A nanobody against a Rho termination factor N-terminal domain-containing protein from Sphingomonas

The nanobody covers a largely nonpolar surface made of short strands, their adjoining loops and one face of a helix that also carries polar side chains. The target is a Rho termination factor N-terminal domain-containing protein from Sphingomonas, and the sequence used may be one domain of it. All structures and effects here come from computation, with none measured by experiment.

Target sequence: MKKIYLIGAAMVGTKLRYPSDGVIETSPEQADDLVKAGLARVDDLDSLKVDELRAIALAESVSVGPAVLKDDLIAAIRARRQNKA

Starting nanobody: QVQLVESGGGSVQAGGSLRLSCAASGNVSNLAFVGWFRQGPGKEREGVASILRRGGSTYYTDSVKGRFTISQDNAKNTIYLQMNSLKPEDTAMYFCAGIDLSEKLGYPYPGYVYWGRGTQVTVSS

Predicted starting complex, target first:
Amino acid sequence: MKKIYLIGAAMVGTKLRYPSDGVIETSPEQADDLVKAGLARVDDLDSLKVDELRAIALAESVSVGPAVLKDDLIAAIRARRQNKA
Amino acid sequence: QVQLVESGGGSVQAGGSLRLSCAASGNVSNLAFVGWFRQGPGKEREGVASILRRGGSTYYTDSVKGRFTISQDNAKNTIYLQMNSLKPEDTAMYFCAGIDLSEKLGYPYPGYVYWGRGTQVTVSS
């Protein structure tokens, strides 16, 4: 299983899914197909270090304080991605 | 704009076959997915099969695996659903849906879903 987030509406298997669905877990094959098609991106936030997460937050215009916990930082990024679409 | 028109529905006895067609017209260049959905009496609409047009990857719901085949003819902008070994449980209105990556839909760019009007499939015992 692989974690992804959608850029726009997409078929995940036979189900119509939307960016508002948040993080989606699907097969590696399906995830690769969606990423190649430009419809999804991999969510690997849980495996990243805090410095990497802060760089992502800055790049994606997610405002966070300097003292937030890693889990809160991940949640903020995911919330932005879910709401931005 | 994309228009989707289904055809090929009808009545058949259990064990029979039907071939559905979904003809796509208009600005089809950004149409990324086409899927077949169905809605039976008193049931919610469910996905049956889908095809990713670039690459040709196909997906099926478990209840139709081995019996239904989705395919495409890019020269005709047409998607097919070959339905074999039909069962009464397959009785439904079948809909074609397409997902367009068009940037015309504003910001953000969520993709647009086009639906056909449906074609009836009836499988009798």

Numbering is sequential along each chain rather than by an antibody scheme. The target's strands supply Ala10, Met11 and Leu16, its helix Gln30, Asp33, Leu34 and Ala37, and its loops Ala9, Gly13 and Leu39. Each round makes one mutation in the baseline, the best nanobody so far.

Round 1 evaluates Ser57Trp in CDR2 for its effect on predicted binding, and the call is unfavorable. The binder's Ser57 hydrogen bonds to Asp33 on the target helix, whereas the tryptophan variant cannot be placed reliably. A small hydroxyl suits a carboxylate, and a bulky indole probably cannot offer its donor from the same spot. The starting design remains the baseline.

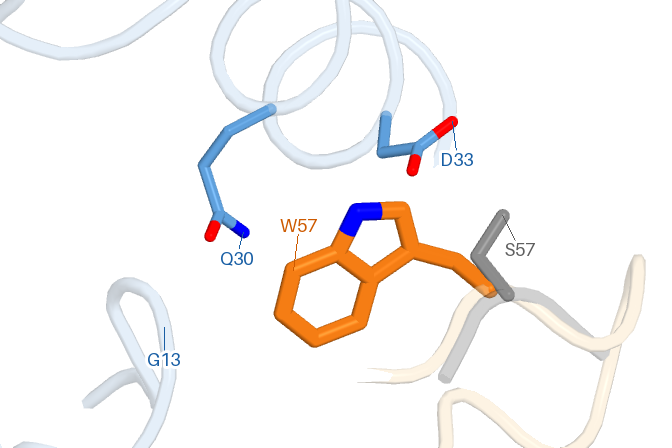
Ser57Trp is laid onto the earlier pose near target Gly13, Gln30 and Asp33, with the old side chain gray, the new one orange and target residues blue. These views use one predicted model apiece and draw its polar contacts as dashes; the text goes by what most predictions agree on, which may be fewer bonds.

In round 2, relative to the baseline, Ser50Leu in CDR2 seems to strongly disfavor modelled complex formation. The serine rests against target Met11 and hydrogen bonds to the backbone of Gly13. With leucine, the model finds no dependable arrangement. Leucine cannot make that bond and is likely too large so close to the target's main chain, so serine stays.

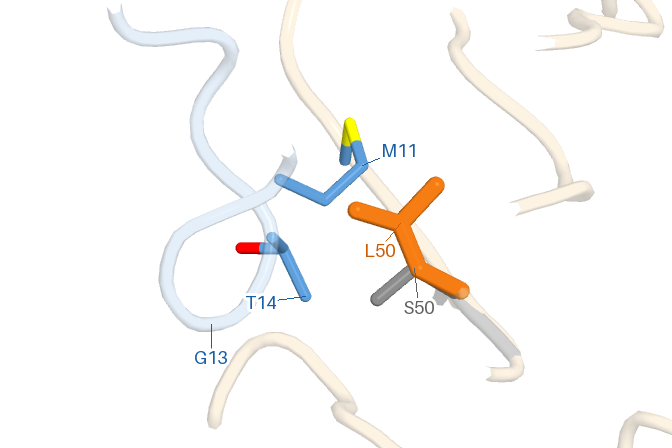
Ser50Leu is laid onto the earlier pose beside target Met11, Gly13 and Thr14.

Round 3 tries Tyr59Trp, also in CDR2, and predicted binding moves sharply downward. The binder's tyrosine lies against target Gly13 and Gln30 and hydrogen bonds to Asp33. The variant's placement is uncertain, but a wider ring with its donor in a different position plausibly fits neither role. The mutation is dropped.

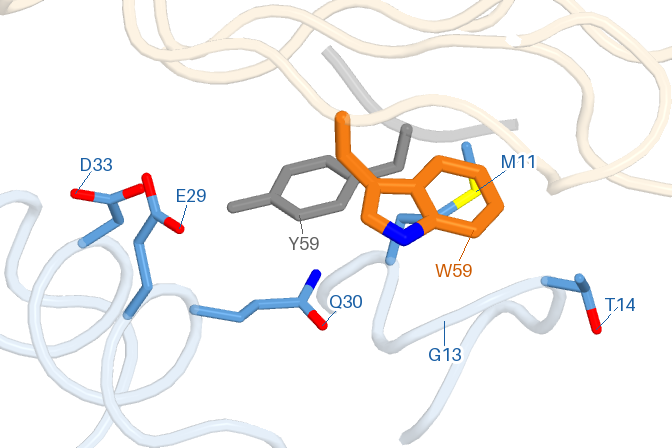
Tyr59Trp is shown with target Met11, Gly13, Gln30 and Asp33.

Round 4 evaluates Tyr59Phe, and the predicted effect is unfavorable, though less so than with tryptophan. Again no trustworthy pose emerges. Phenylalanine keeps the ring and removes only the hydroxyl, which points to the bond with target Asp33 as important. Together, the two substitutions suggest that this position needs both tyrosine's shape and its donor, and Tyr59 is retained.

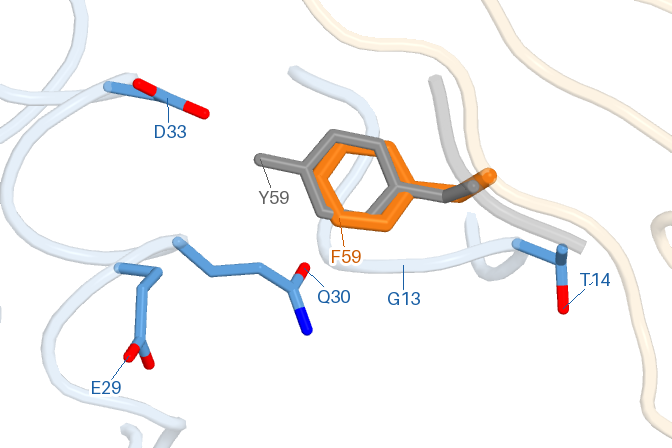
Tyr59Phe is shown with target Gly13, Gln30 and Asp33.

In round 5, Gly111Ser in CDR3 seems to favor modelled complex formation over the baseline. The glycine only grazes target Gly8 and Ala9, while serine sits against Ala9 and hydrogen bonds to its backbone. Elsewhere, the binder's Pro110 loses its main-chain bond to Ala9, and Ile99 loses contact with target Ala10. The new bond and closer fit apparently outweigh those losses. Ser111 joins the baseline.

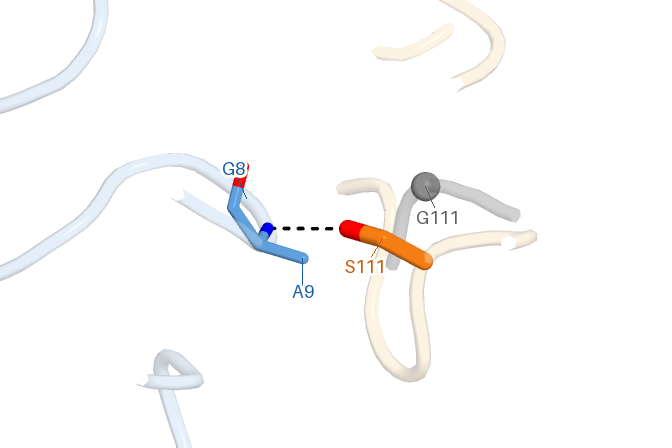
Gly111Ser is shown by target Gly8 and Ala9, with the old binder laid onto the new pose.

Round 6 makes Ala32Arg in CDR1, and per the model, binding moves downward. Alanine has no consistent contact with the target, and arginine merely brushes target Ala37 and Leu39. The binder's Ile99 gains packing on target Ala10, Met11 and Leu16, yet the design still does worse. One possible reason is that a charged group finds no partner at this nonpolar edge. Alanine stays.

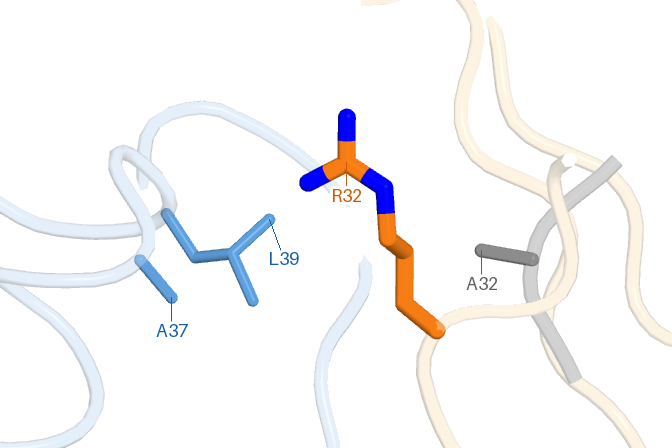
Ala32Arg is shown near target Ala37 and Leu39.

Round 7 evaluates Tyr109Val in CDR3, and the predicted call is unfavorable. Neither side chain holds a lasting contact with the target, so the contacts do not explain the result. The tyrosine may help support the loop's shape, and it is kept.

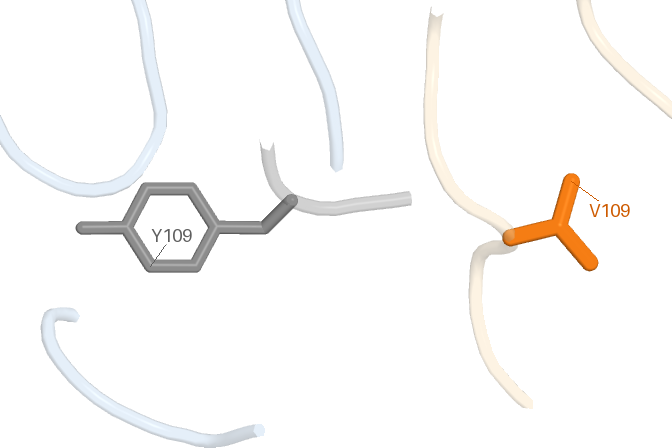
Tyr109Val is shown with the old binder laid onto the new pose and no target residue close enough to draw.

In round 8, relative to the baseline, Phe33Gln in CDR1 seems to strongly favor modelled complex formation. In the starting design this phenylalanine packs on target Ala10, Met11, Leu34 and Leu39, but in the current baseline it has no stable contact. Glutamine hydrogen bonds to the backbone of Met11 and packs against Met11 and Leu39. The binder's Ile99 also gains contact with Ala10 and Met11, while its Tyr107 leaves target Lys84.

Even a nonpolar strand has polar main-chain groups. Glutamine probably succeeds because its amide can pair with one while its methylenes lie against the surrounding hydrophobic side chains. Gln33 is carried forward with Ser111.

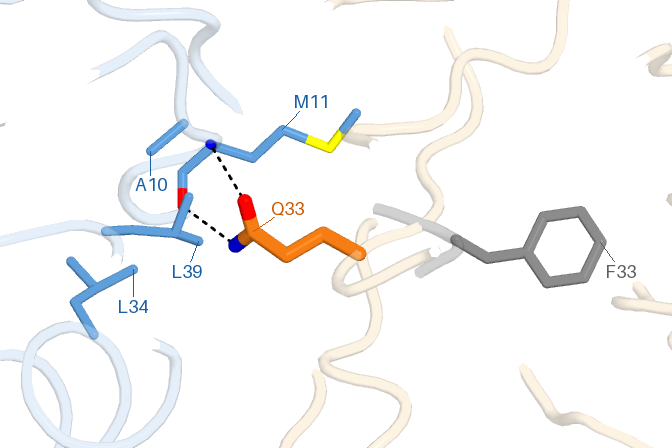
Phe33Gln is shown among target Ala10, Met11, Leu34 and Leu39, with the old binder laid onto the new pose.

Round 9 tries Val113Ala in CDR3, and predicted binding moves neither up nor down to any clear degree. Alanine still reaches target Leu16, as valine does. The binder's Trp115 also comes against Leu16, and Ser111 adds a main-chain bond to target Ala9. These adjustments may offset the smaller side chain. With no clear gain, valine stays.

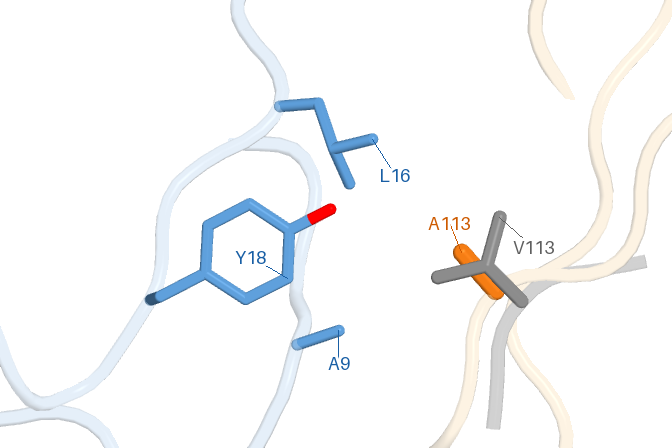
Val113Ala is shown with target Ala9, Leu16 and Tyr18.

Round 10 evaluates Ile99Gly in CDR3, and the predicted call is strongly unfavorable. The isoleucine covers target Ala9, Ala10 and Met11, and without it the model cannot settle on a complex. Glycine likely leaves a hole in the middle of the nonpolar interface and may loosen the loop as well. Ile99 is retained.

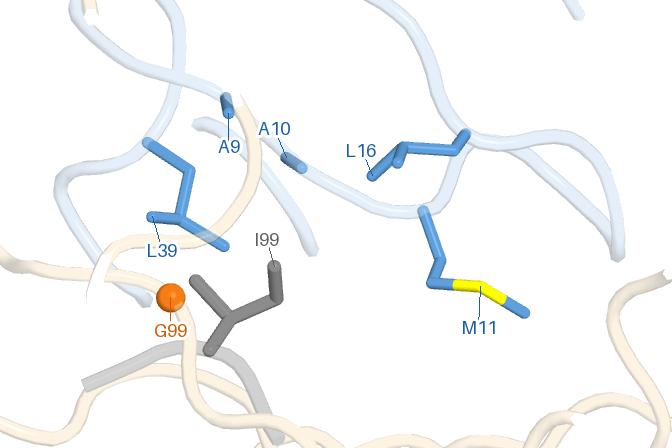
Ile99Gly is shown with target Ala9, Ala10, Met11, Leu16 and Leu39.

In round 11, Pro110Ala in CDR3 seems to leave modelled complex formation essentially unaffected. Proline has no persistent target contact in this baseline. Alanine lightly touches target Ile7, and the neighboring binder residue Tyr109 now packs there too. This peripheral contact appears to add little, and the baseline keeps proline.

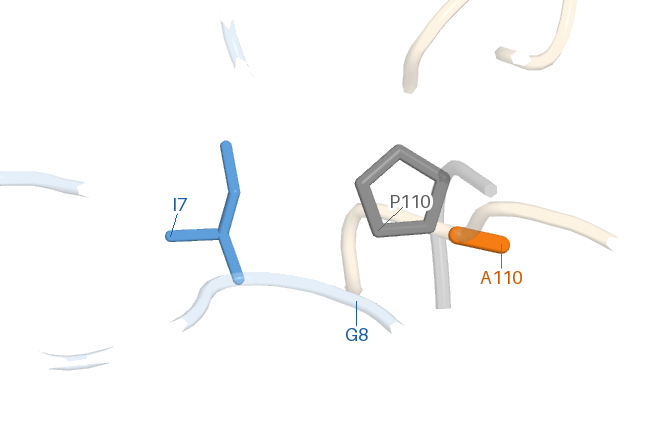
Pro110Ala is shown beside target Ile7 and Gly8.

Round 12 makes Gly98Leu in CDR3, and per the model, binding stays about level. Glycine just skims target Met11, and leucine establishes no regular contact. Around it, the binder's Ala32 gains target Leu39 and Leu101 gains target Gly38, while Ile99 loses Ala9. The added bulk seems to redistribute packing without improving it, so the mutation is not adopted.

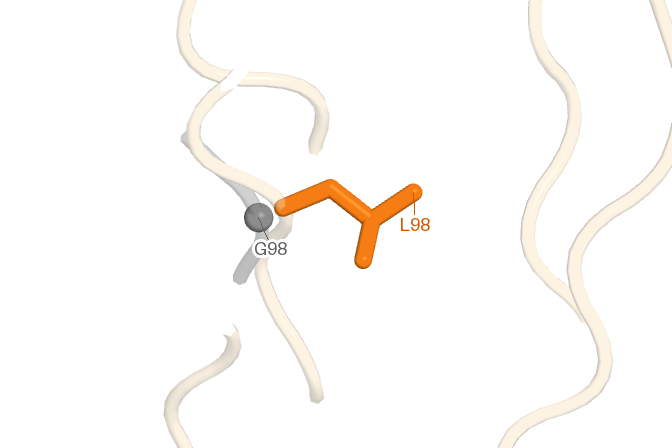
Gly98Leu is shown with no target residue close enough to draw.

Round 13 evaluates Pro108Ile in CDR3, and the predicted call is neutral. The proline touches target Lys84 and Ala85 in the starting design, but now neither it nor isoleucine stays in contact with the target. Those early contacts near the C terminus therefore look dispensable. The baseline is unchanged.

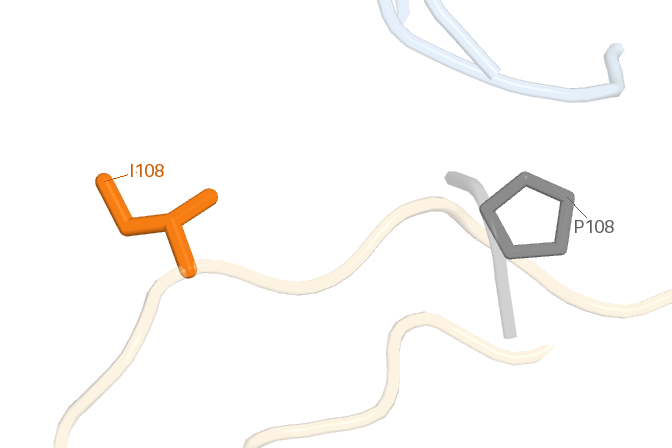
Pro108Ile is shown with the old binder laid onto the new pose and no target residue within drawing range.

In round 14, relative to the baseline, Gly35Met in CDR1 seems to disfavor modelled complex formation. Glycine hardly meets target Met11, whereas the new methionine packs against it. However, the binder's Ile99 loses its own hold on Met11. The long side chain probably intrudes on space that Met11 needs and displaces a more useful contact. Glycine stays.

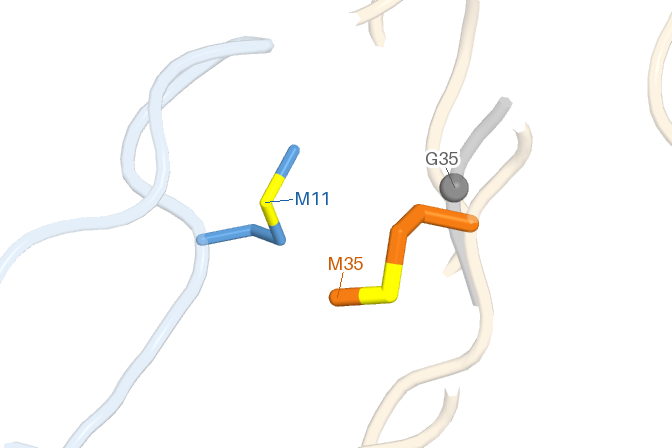
Gly35Met is shown next to target Met11.

Round 15 tries Leu52Phe in CDR2, and predicted binding moves upward. In the baseline, leucine packs only on target Asp33. Phenylalanine extends across Asp33, Leu34 and Ala37, and the binder's Ile99 gains contact with target Leu39. A broad, flat ring seems well suited to this helix face, where the small Ala37 leaves room. Phe52 enters the baseline alongside Gln33 and Ser111.

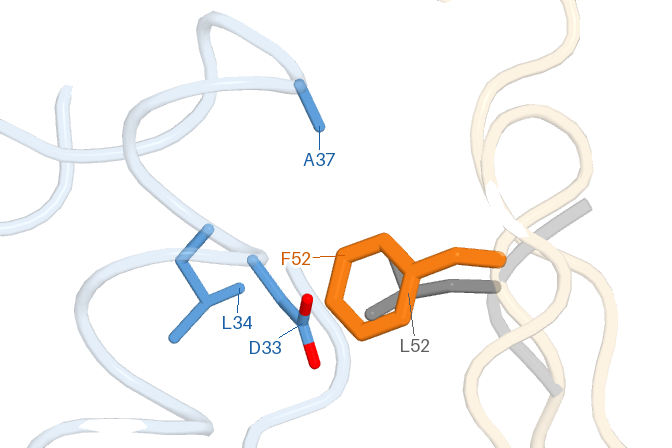
Leu52Phe is shown with target Asp33, Leu34 and Ala37.

Round 16 evaluates Val34Ala in CDR1, and the predicted call is neutral. Both side chains have only a glancing contact with target Met11. This position typically points into a nanobody's core, which may be why trimming it matters little at the interface. Valine is kept.

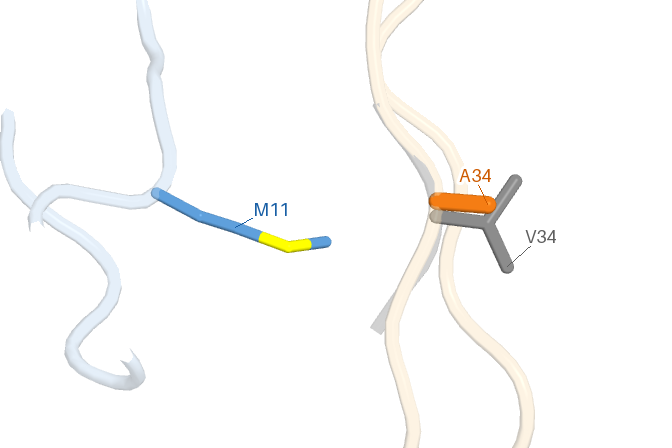
Val34Ala is shown near target Met11.

The best design overall carries Phe33Gln, Leu52Phe and Gly111Ser. It is predicted to bind far better than the starting nanobody, and its interface is modelled with confidence.

Final nanobody: QVQLVESGGGSVQAGGSLRLSCAASGNVSNLAQVGWFRQGPGKEREGVASIFRRGGSTYYTDSVKGRFTISQDNAKNTIYLQMNSLKPEDTAMYFCAGIDLSEKLGYPYPSYVYWGRGTQVTVSS

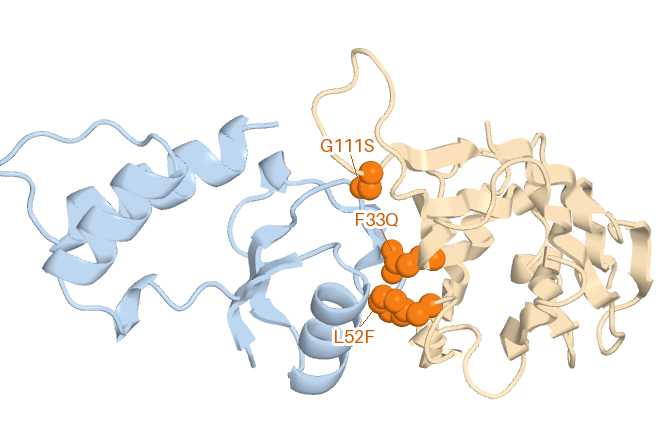
The whole final complex is shown with the target pale blue, the binder pale orange and the side chains that differ from the start as orange spheres.

The predictions favor a binder that covers the target's nonpolar strands while pairing with the exposed backbone along and beside them. At the center, binder position 99 calls for a substantial hydrophobic side chain such as isoleucine, lying across target Ala9, Ala10, Met11 and Leu39. The binder's framework Phe37 covers Met11 and Leu16, while Leu101 meets Leu39 and Val113, where alanine also serves, meets Leu16. Around this packing, neutral polar side chains supply the backbone bonds: binder Gln33 to Met11, Ser50 to Gly13 and Ser111 to Ala9.

On the target helix, the predictions favor a phenylalanine ring at binder position 52 over Leu34 and Ala37, with the hydroxyls of binder Ser57 and Tyr59 directed at Asp33. They disfavor replacing either hydroxyl, adding bulk near target Met11 at binder positions 35 and 50, stripping the side chain from 99, placing arginine at 32, or exchanging Tyr109 for valine. The substitutions tried at binder positions 34, 98, 108 and 110 make little predicted difference.